Side-chain swaps in a minibinder against an Acinetobacter Aha1-like protein

An aspartate on one of the target's helices stood where several helices of a 94-residue minibinder came together, with both greasy and charged side chains around it. The target was the Activator of Hsp90 ATPase homologue 1/2-like C-terminal domain-containing protein from Acinetobacter. Every structure and change in binding described here was predicted, not measured.

Target sequence: MMEHLRFSVCIDASPEKIWKILWSADTYTEWTKFFTEGSKIQSDWTVGGRTLFIDSHGDGLIATILVYLPNCSVIFQYQGLLQDGVEDLTSPEVQQWQGLLEQYSLEEVDGKTILSVELETTEDYKYMMEQAFEQGLQRVRELAEQ

Starting binder sequence: DQVFLDFLEDVARLLEEHGIRSYDELHAFVRSNPAYMREFGIDFLRKFKEADPERYEASFPGEEPDEITPTSPAYRAMVRMFKASANFILLQQQ

Predicted complex (target, then binder):
């Protein structure tokens, strides 16, 4: 059973500044700490390329990029998981959520920027994801409005 | 629903009993205590299977909760849920 989650926050900063905060190494770890401590993103930032959402112990998620419009939008498509150094792209469990999207967009409106995030998750992760995104996106706003 | 909430409570108790206070300590505990994690996980997997047998079977075809080993897909999924739940609890304590 998949739950569709949507979040938005209005930020008094340029899309370019917010984009850098979202995806630069130090600020990425800072706003994603509400999901897991020490998270990193490793990506070639190309459509069809490889992206890893990975923690300091090597566990995480494997995705590809479907849409890449710097300072505007990125859509990640989940491919599988990495656990204890082992990639799993094919198990029955992975197949239940493989292909689901995590999508970020920035729209400039009246001198401010609306950051929107949209994704699907399973019911058992829904509450934790809601809390993490709510806190994480507020952290993005704080960093951007400094 | 209730199965996940019960799991969160069990994870919170485990963290307190074993003095686990950081993500690094959490990972060390899981790596060092596979037999303990197996016993902890069997209870959860039984409840999960009882509450949602169709999803359980789709995810872990032919796996019985009390027959899991560290390489079983169900065991590995339980460990991921444990780590996510434990990290969530640790972050709420900050």
């Amino acid at each position: 059973m998949m739950e569709h989650l949507r979040f938005s926050v209005c930020i008094d900063a340029s899309p370019e500044k917010i984009w850098k905060i979202l995806w630069s190494a130090d600020t990425y770890t800072e706003w994603t700490k509400f999901f897991t401590e020490g998270s990193k993103i490793q990506s070639d930032w190309t459509v069809g390329g490889r992206t890893l959402f990975i923690d300091s112990h090597g566990d995480g998620l494997i995705a590809t990029i479907l849409v890449y419009l710097p300072n505007c939008s990125v859509i990640f498509q989940y491919q599988g998981l990495l656990q204890d150094g082992v990639e799993d792209l094919t198990s029955p469990e992975v197949q239940q959520w493989q292909g689901l999207l995590e999508q970020y967009s920035l729209e400039e409106v009246d001198g401010k920027t609306i950051l929107s995030v949209e994704l699907e998750t399973t019911e058992d992760y829904k509450y934790m994801m809601e809390q993490a995104f709510e806190q994480g996106l507020q952290r993005v706003r704080e960093l951007a409005e400094q | 629903d209730q199965v996940f909430l019960d799991f969160l409570e069990d994870v919170a108790r485990l963290l307190e009993e074993h003095g686990i206070r950081s993500y690094d300590e959490l990972h060390a505990f899981v790596r060092s205590n596979p037999a303990y994690m197996r016993e902890f996980g069997i209870d959860f997997l039984r409840k999960f299977k009882e509450a949602d047998p169709e999803r359980y079977e789709a995810s872990f075809p032919g796996e019985e909760p009390d027959e899991i080993t560290p390489t079983s897909p169900a065991y590995r999924a339980m460990v991921r849920m444990f780590k996510a739940s434990a990290n969530f609890i640790l972050l709420q304590q900050q």

That aspartate, target D124, was met by binder F4, R55 and M81. Binder helix 5 ran across the site, from target Q83 and E93 to the region around F34 and M128, while helix 2 lay against target D55 and H57. Each candidate was made from the running best, initially this starting design, and compared with it.

1. R80W, in helix 5, was predicted to destabilize the complex severely. The arginine had rested against target L81 and Q83, hydrogen-bonded to Q83 and formed a salt bridge with E93. Tryptophan is bulky, rigid and uncharged, so it probably could not fill those roles, although the candidate gave no reliable bound structure to inspect. The start remained the running best.

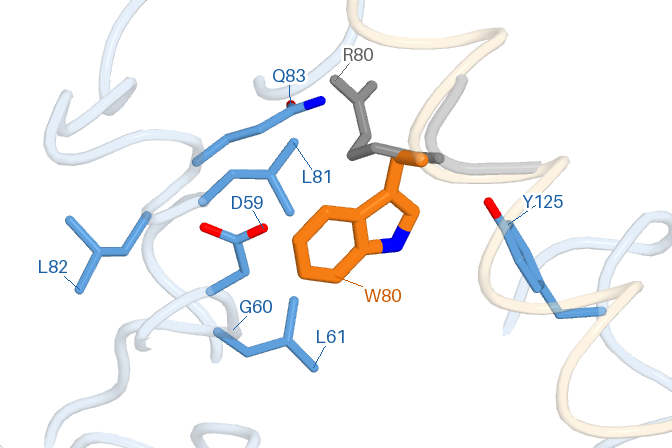
R80W near target L81, Q83 and Y125, with the old side chain gray, the new one orange and target residues blue. Here and below, any dashes link polar atoms that lie close in one sampled model; the discussion ignores those that don't recur across predictions.

2. Y23R+H27Y+M81Y also brought a large predicted destabilization and was dropped. In helix 2, binder Y23 had hydrogen-bonded to target T36 and D55, and both Y23 and H27 had touched target H57. In helix 5, M81 had lain against target D124 and Y125. The altered binder could not be placed with confidence, and no single swap could be blamed.

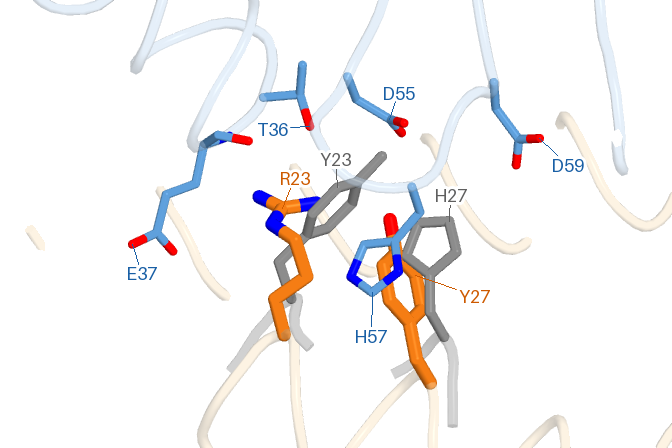
Y23R and H27Y, overlaid on the earlier pose, beside target T36, E37, D55 and H57.

3. A84P was predicted to destabilize the complex greatly. The alanine had only grazed target Y125 and M128, so it had little contact to lose, yet the binding arrangement became uncertain. The likelier cause lay in the backbone: proline lacks the amide hydrogen that a helix needs and may have distorted helix 5. The alanine stayed.

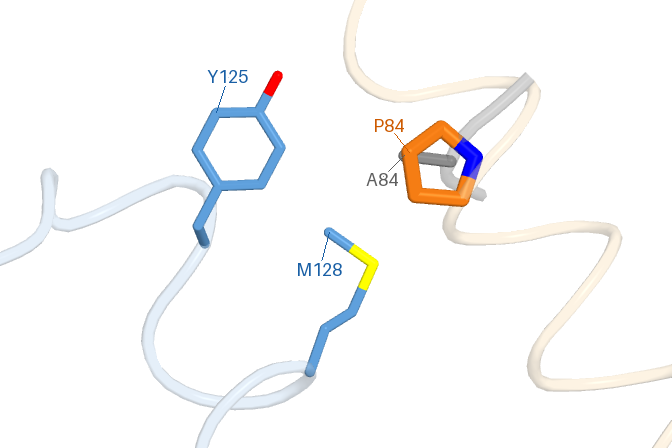
A84P beside target Y125 and M128.

4. Q92N left the predicted stability about the same and was not kept. Near the end of helix 5, the glutamine had hardly reached target Q135, whereas the shorter asparagine hydrogen-bonded to it. A bond at the rim of an interface competes with water, which may explain why this one added so little.

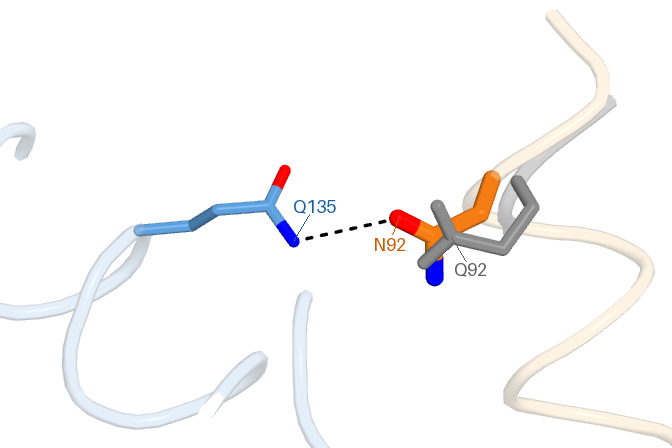
Q92N beside target Q135.

5. With F88L, the complex was predicted to be about as stable as before. Leucine sat against target Y127, M128 and Q131, just as phenylalanine had. Hydrogen bonds also appeared from the backbone of binder M81 to target Y125, and from binder N87 to the backbone of target K33. This helix 5 position seemed to accept a hydrophobic side chain without a ring, but F88 was retained.

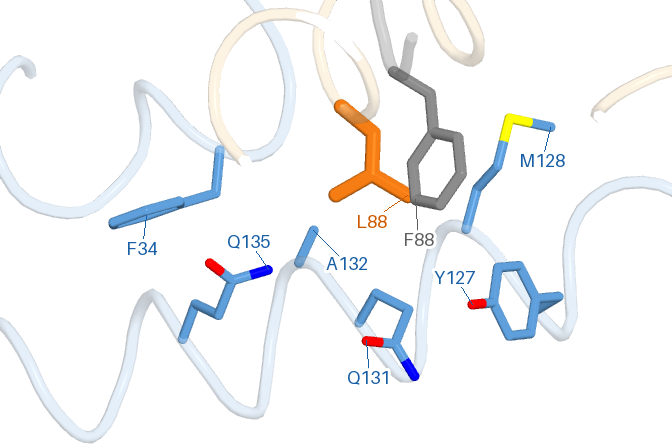
F88L among target Y127, M128 and Q131.

6. A84Y made no appreciable difference to predicted stability. Where alanine had made only glancing contact, tyrosine settled against target F35, Y125 and M128. There was evidently room for a large residue, which supported the idea that proline had failed through its effect on the helix. The extra packing brought no clear gain, and the running best was unchanged.

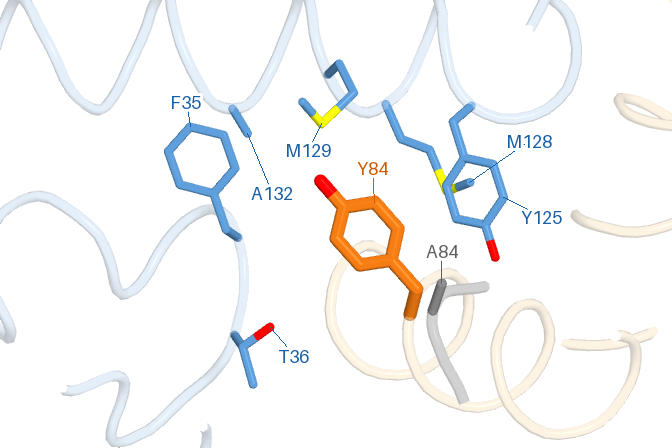
A84Y among target F35, Y125 and M128.

7. N87L, in helix 5, was predicted to destabilize the complex sharply and was discarded. The asparagine had hydrogen-bonded to the backbone of target F35 and leaned on T36. Leucine is similar in size, but its side chain cannot form hydrogen bonds, and no dependable bound model emerged. This stretch of target backbone probably needed a polar partner.

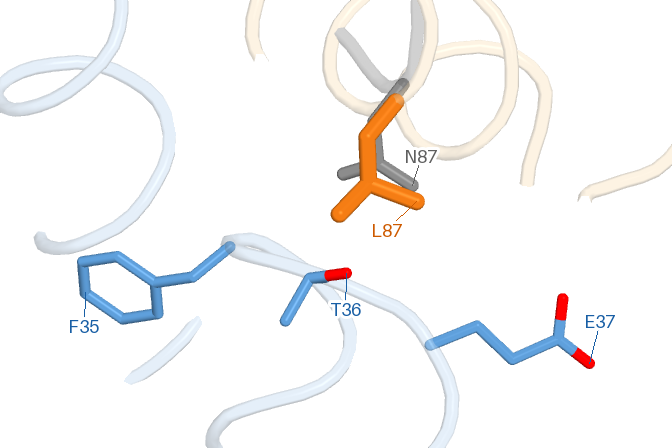
N87L, overlaid on the earlier pose, beside target F35, T36 and E37.

8. R76T was predicted to destabilize the complex. From helix 5, the arginine had packed against and hydrogen-bonded with target Q83, and had paired with the charge of D84. Threonine, presumably too short, held no lasting contact. The links from binder D24 to target H57 and from binder K83 to target D59 also vanished, and new contacts with target E123 and T36 did not make up the loss. R76 was kept.

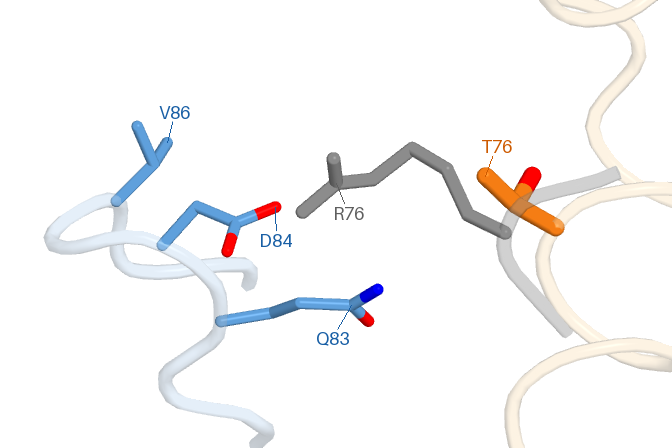
R76T near target Q83, D84 and V86.

9. For R80V, the prediction was a far less stable complex, with no trustworthy placement of the binder. Valine has neither the reach nor the charge with which arginine had engaged target L81, Q83 and E93. Since a small replacement had now failed like a large one, the loss of arginine's chemistry seemed a better explanation than crowding alone. The start still stood.

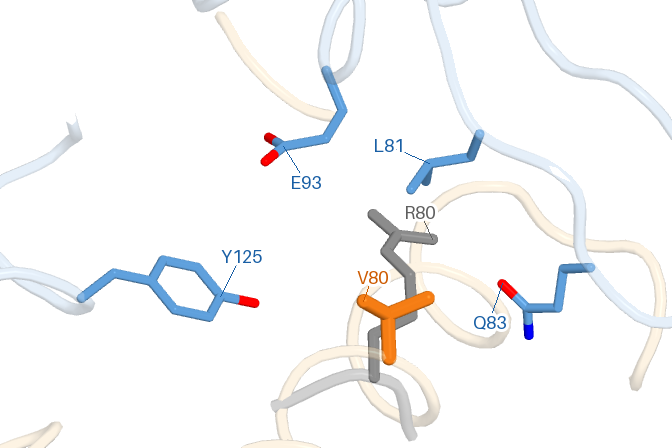
R80V near target L81, Q83 and E93.

10. S59R+K83L+N87Q was predicted to destabilize the complex and was set aside. In helix 4, R59 formed salt bridges with target E93 and D124 in place of serine's hydrogen bond to Q96, while binder R55 shifted from target D124 to E123. In helix 5, L83 lost the salt bridge to target D59, and Q87 still touched target T36 but missed the backbone of F35. Binder D24 also let go of target H57. The losses plausibly outweighed the gains, though the swaps could not be judged separately.

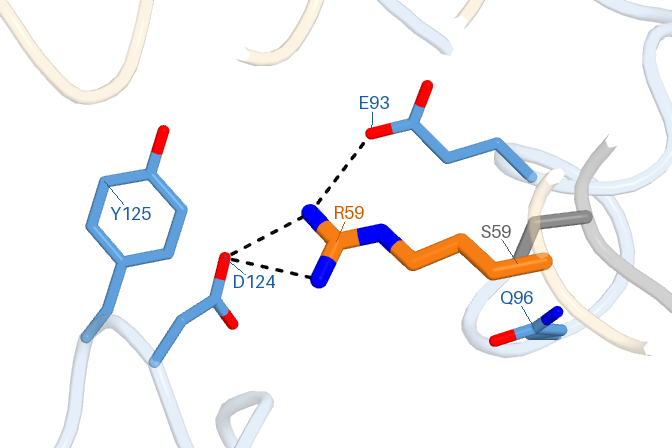
S59R near target E93, Q96 and D124.

11. L91V was predicted to stabilize the complex, and this candidate became the running best. Late in helix 5, leucine had touched target K33 and F34, whereas the smaller valine rested on F34 in this model. Hydrogen bonds appeared between binder Q92 and target Q135, and between the backbone of binder D1 and target E123. The smaller side chain may have let the binder sit more comfortably, but its own contacts did not explain the gain.

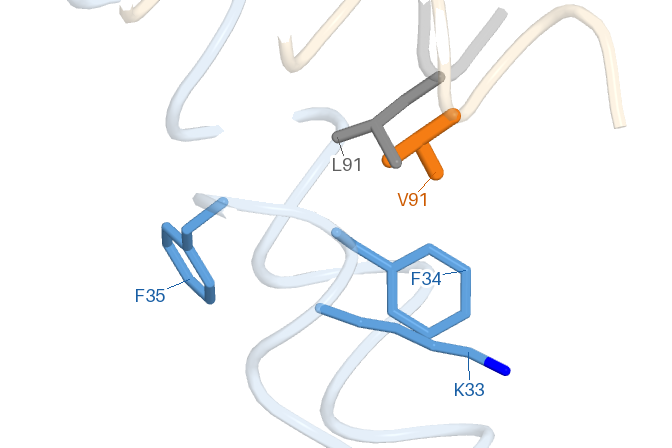
L91V beside target K33, F34 and F35.

12. A77Y, added to L91V, was predicted to stabilize the complex substantially and was carried forward. The alanine in helix 5 had scarcely brushed target E93. Tyrosine lay against E93 and hydrogen-bonded to target D124. It seemed to fill unused space, with a ring for packing and a hydroxyl suited to an acidic neighbor. As the only swap in this candidate, it could be credited with the gain.

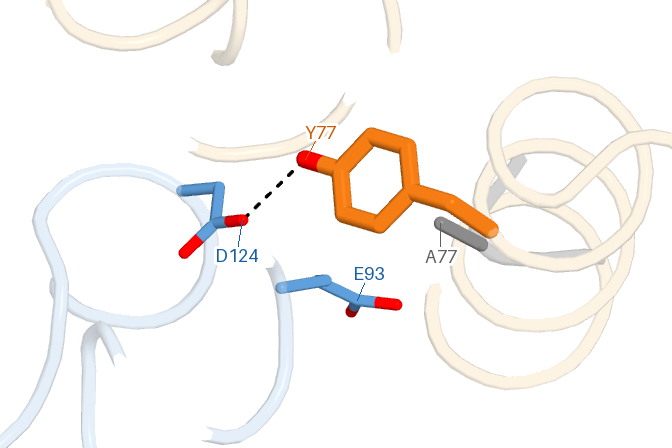
A77Y near target E93 and D124.

13. N87L, tried again on the new running best, was once more predicted to destabilize the complex severely. Here the asparagine had hydrogen-bonded to target T36 and to the backbone of F35 and E37. With leucine, no convincing bound arrangement was found. The gains elsewhere in helix 5 apparently could not replace this polar anchor, so N87 stayed.

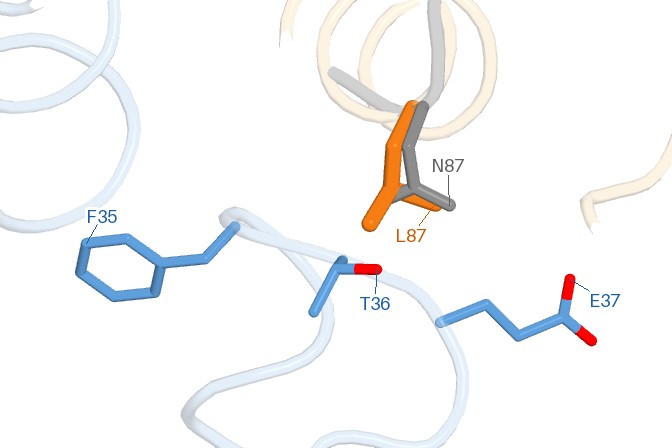
N87L, superimposed on the preceding design's pose, near target F35, T36 and E37.

14. L5Y+A58N+R80M lowered the predicted stability of the complex and was not adopted. In helix 1, L5 had lain against target Y127, but tyrosine found no steady partner. Position 58, in helix 4, only skimmed target P92 and Q96 before and after. M80 still touched target Q83 but lost the hydrogen bond to it, the packing on L81 and the salt bridge with E93. That fitted the earlier results at position 80, although the accompanying swaps may have contributed.

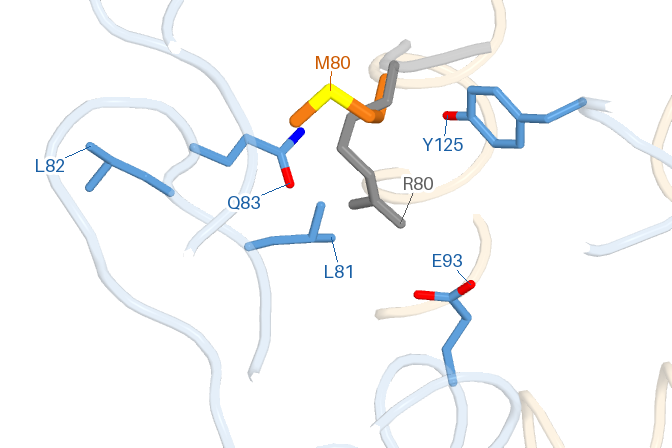
R80M near target L81, Q83 and E93.

15. D1S+L26A+S59Y was predicted to stabilize the complex and became the running best. At the binder's N-terminus, serine kept the backbone hydrogen bond to target E123 while removing a negative charge close to it. Y59 kept the packing on target E93, though not serine's backbone hydrogen bond, and extended over Q96 and D124, hydrogen-bonding to the latter. Position 26, in helix 2, had no steady target contact in either form. Binder R55 again moved from target D124 to E123, and binder F60 left target E93. Both reduced repulsion and the new ring were plausible causes, but neither was tested alone.

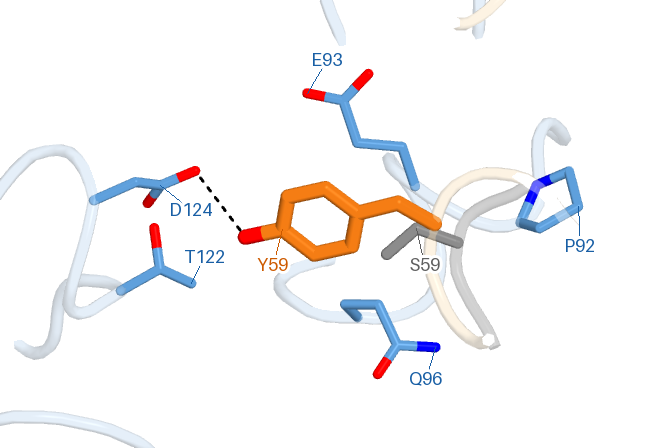
S59Y among target E93, Q96 and D124.

16. D24E was predicted to leave the stability of the complex essentially unchanged. Both acids hydrogen-bonded from helix 2 to target H57, so the extra length of glutamate seemed to matter little. The swap was not carried forward.

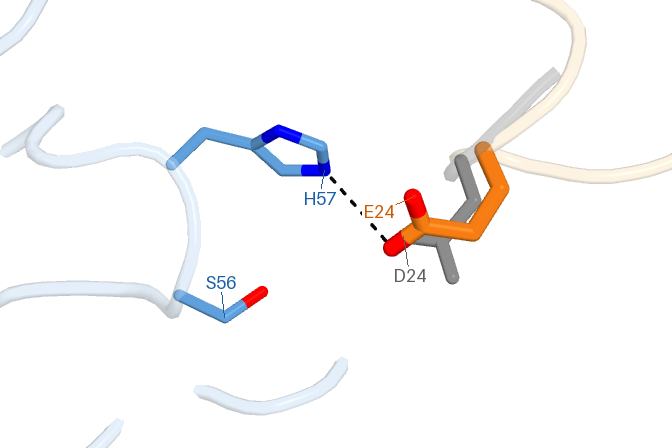
D24E beside target S56 and H57.

The best design overall was candidate 15, which carried D1S+L26A+S59Y+A77Y+L91V. It was predicted to form a far more stable complex than the start, and its interface was modelled with confidence.

Final binder sequence: SQVFLDFLEDVARLLEEHGIRSYDEAHAFVRSNPAYMREFGIDFLRKFKEADPERYEAYFPGEEPDEITPTSPAYRYMVRMFKASANFILVQQQ

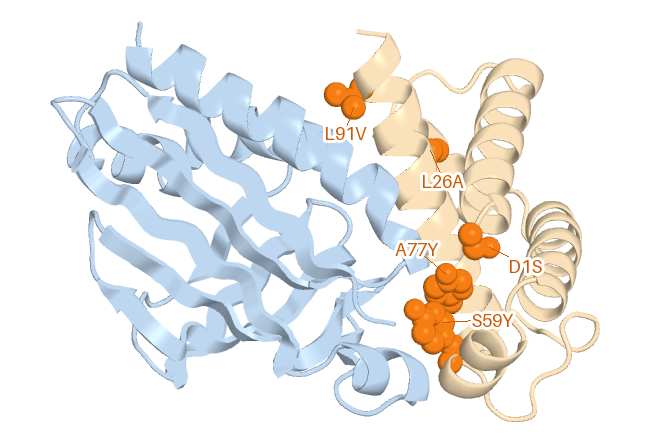
The final complex, with the target pale blue, the binder pale orange and the side chains that differ from the start as orange spheres.

The predictions favored a binder anchored by an unbroken helix 5. That meant arginines at 76 and 80 for the target surface around Q83, D84 and E93, and asparagine at 87 for the target backbone near F35. Tyrosine at 77, reaching target E93 and D124, gave the clearest gain from a single swap. Valine was preferred to leucine at 91, against target F34, while binder position 88 accepted phenylalanine or leucine and 84 accepted alanine or tyrosine.

Beyond that helix, the predictions favored tyrosine at 59 and an uncharged side chain at 1, facing the target's acidic residues, though only as a group with L26A. Binder Y23, H27, M81 and K83 looked worth keeping, on evidence that also came from combined swaps. The changes to avoid, by these predictions, were proline within helix 5, shortening R76 to threonine, and replacing R80 or N87 with hydrophobic side chains.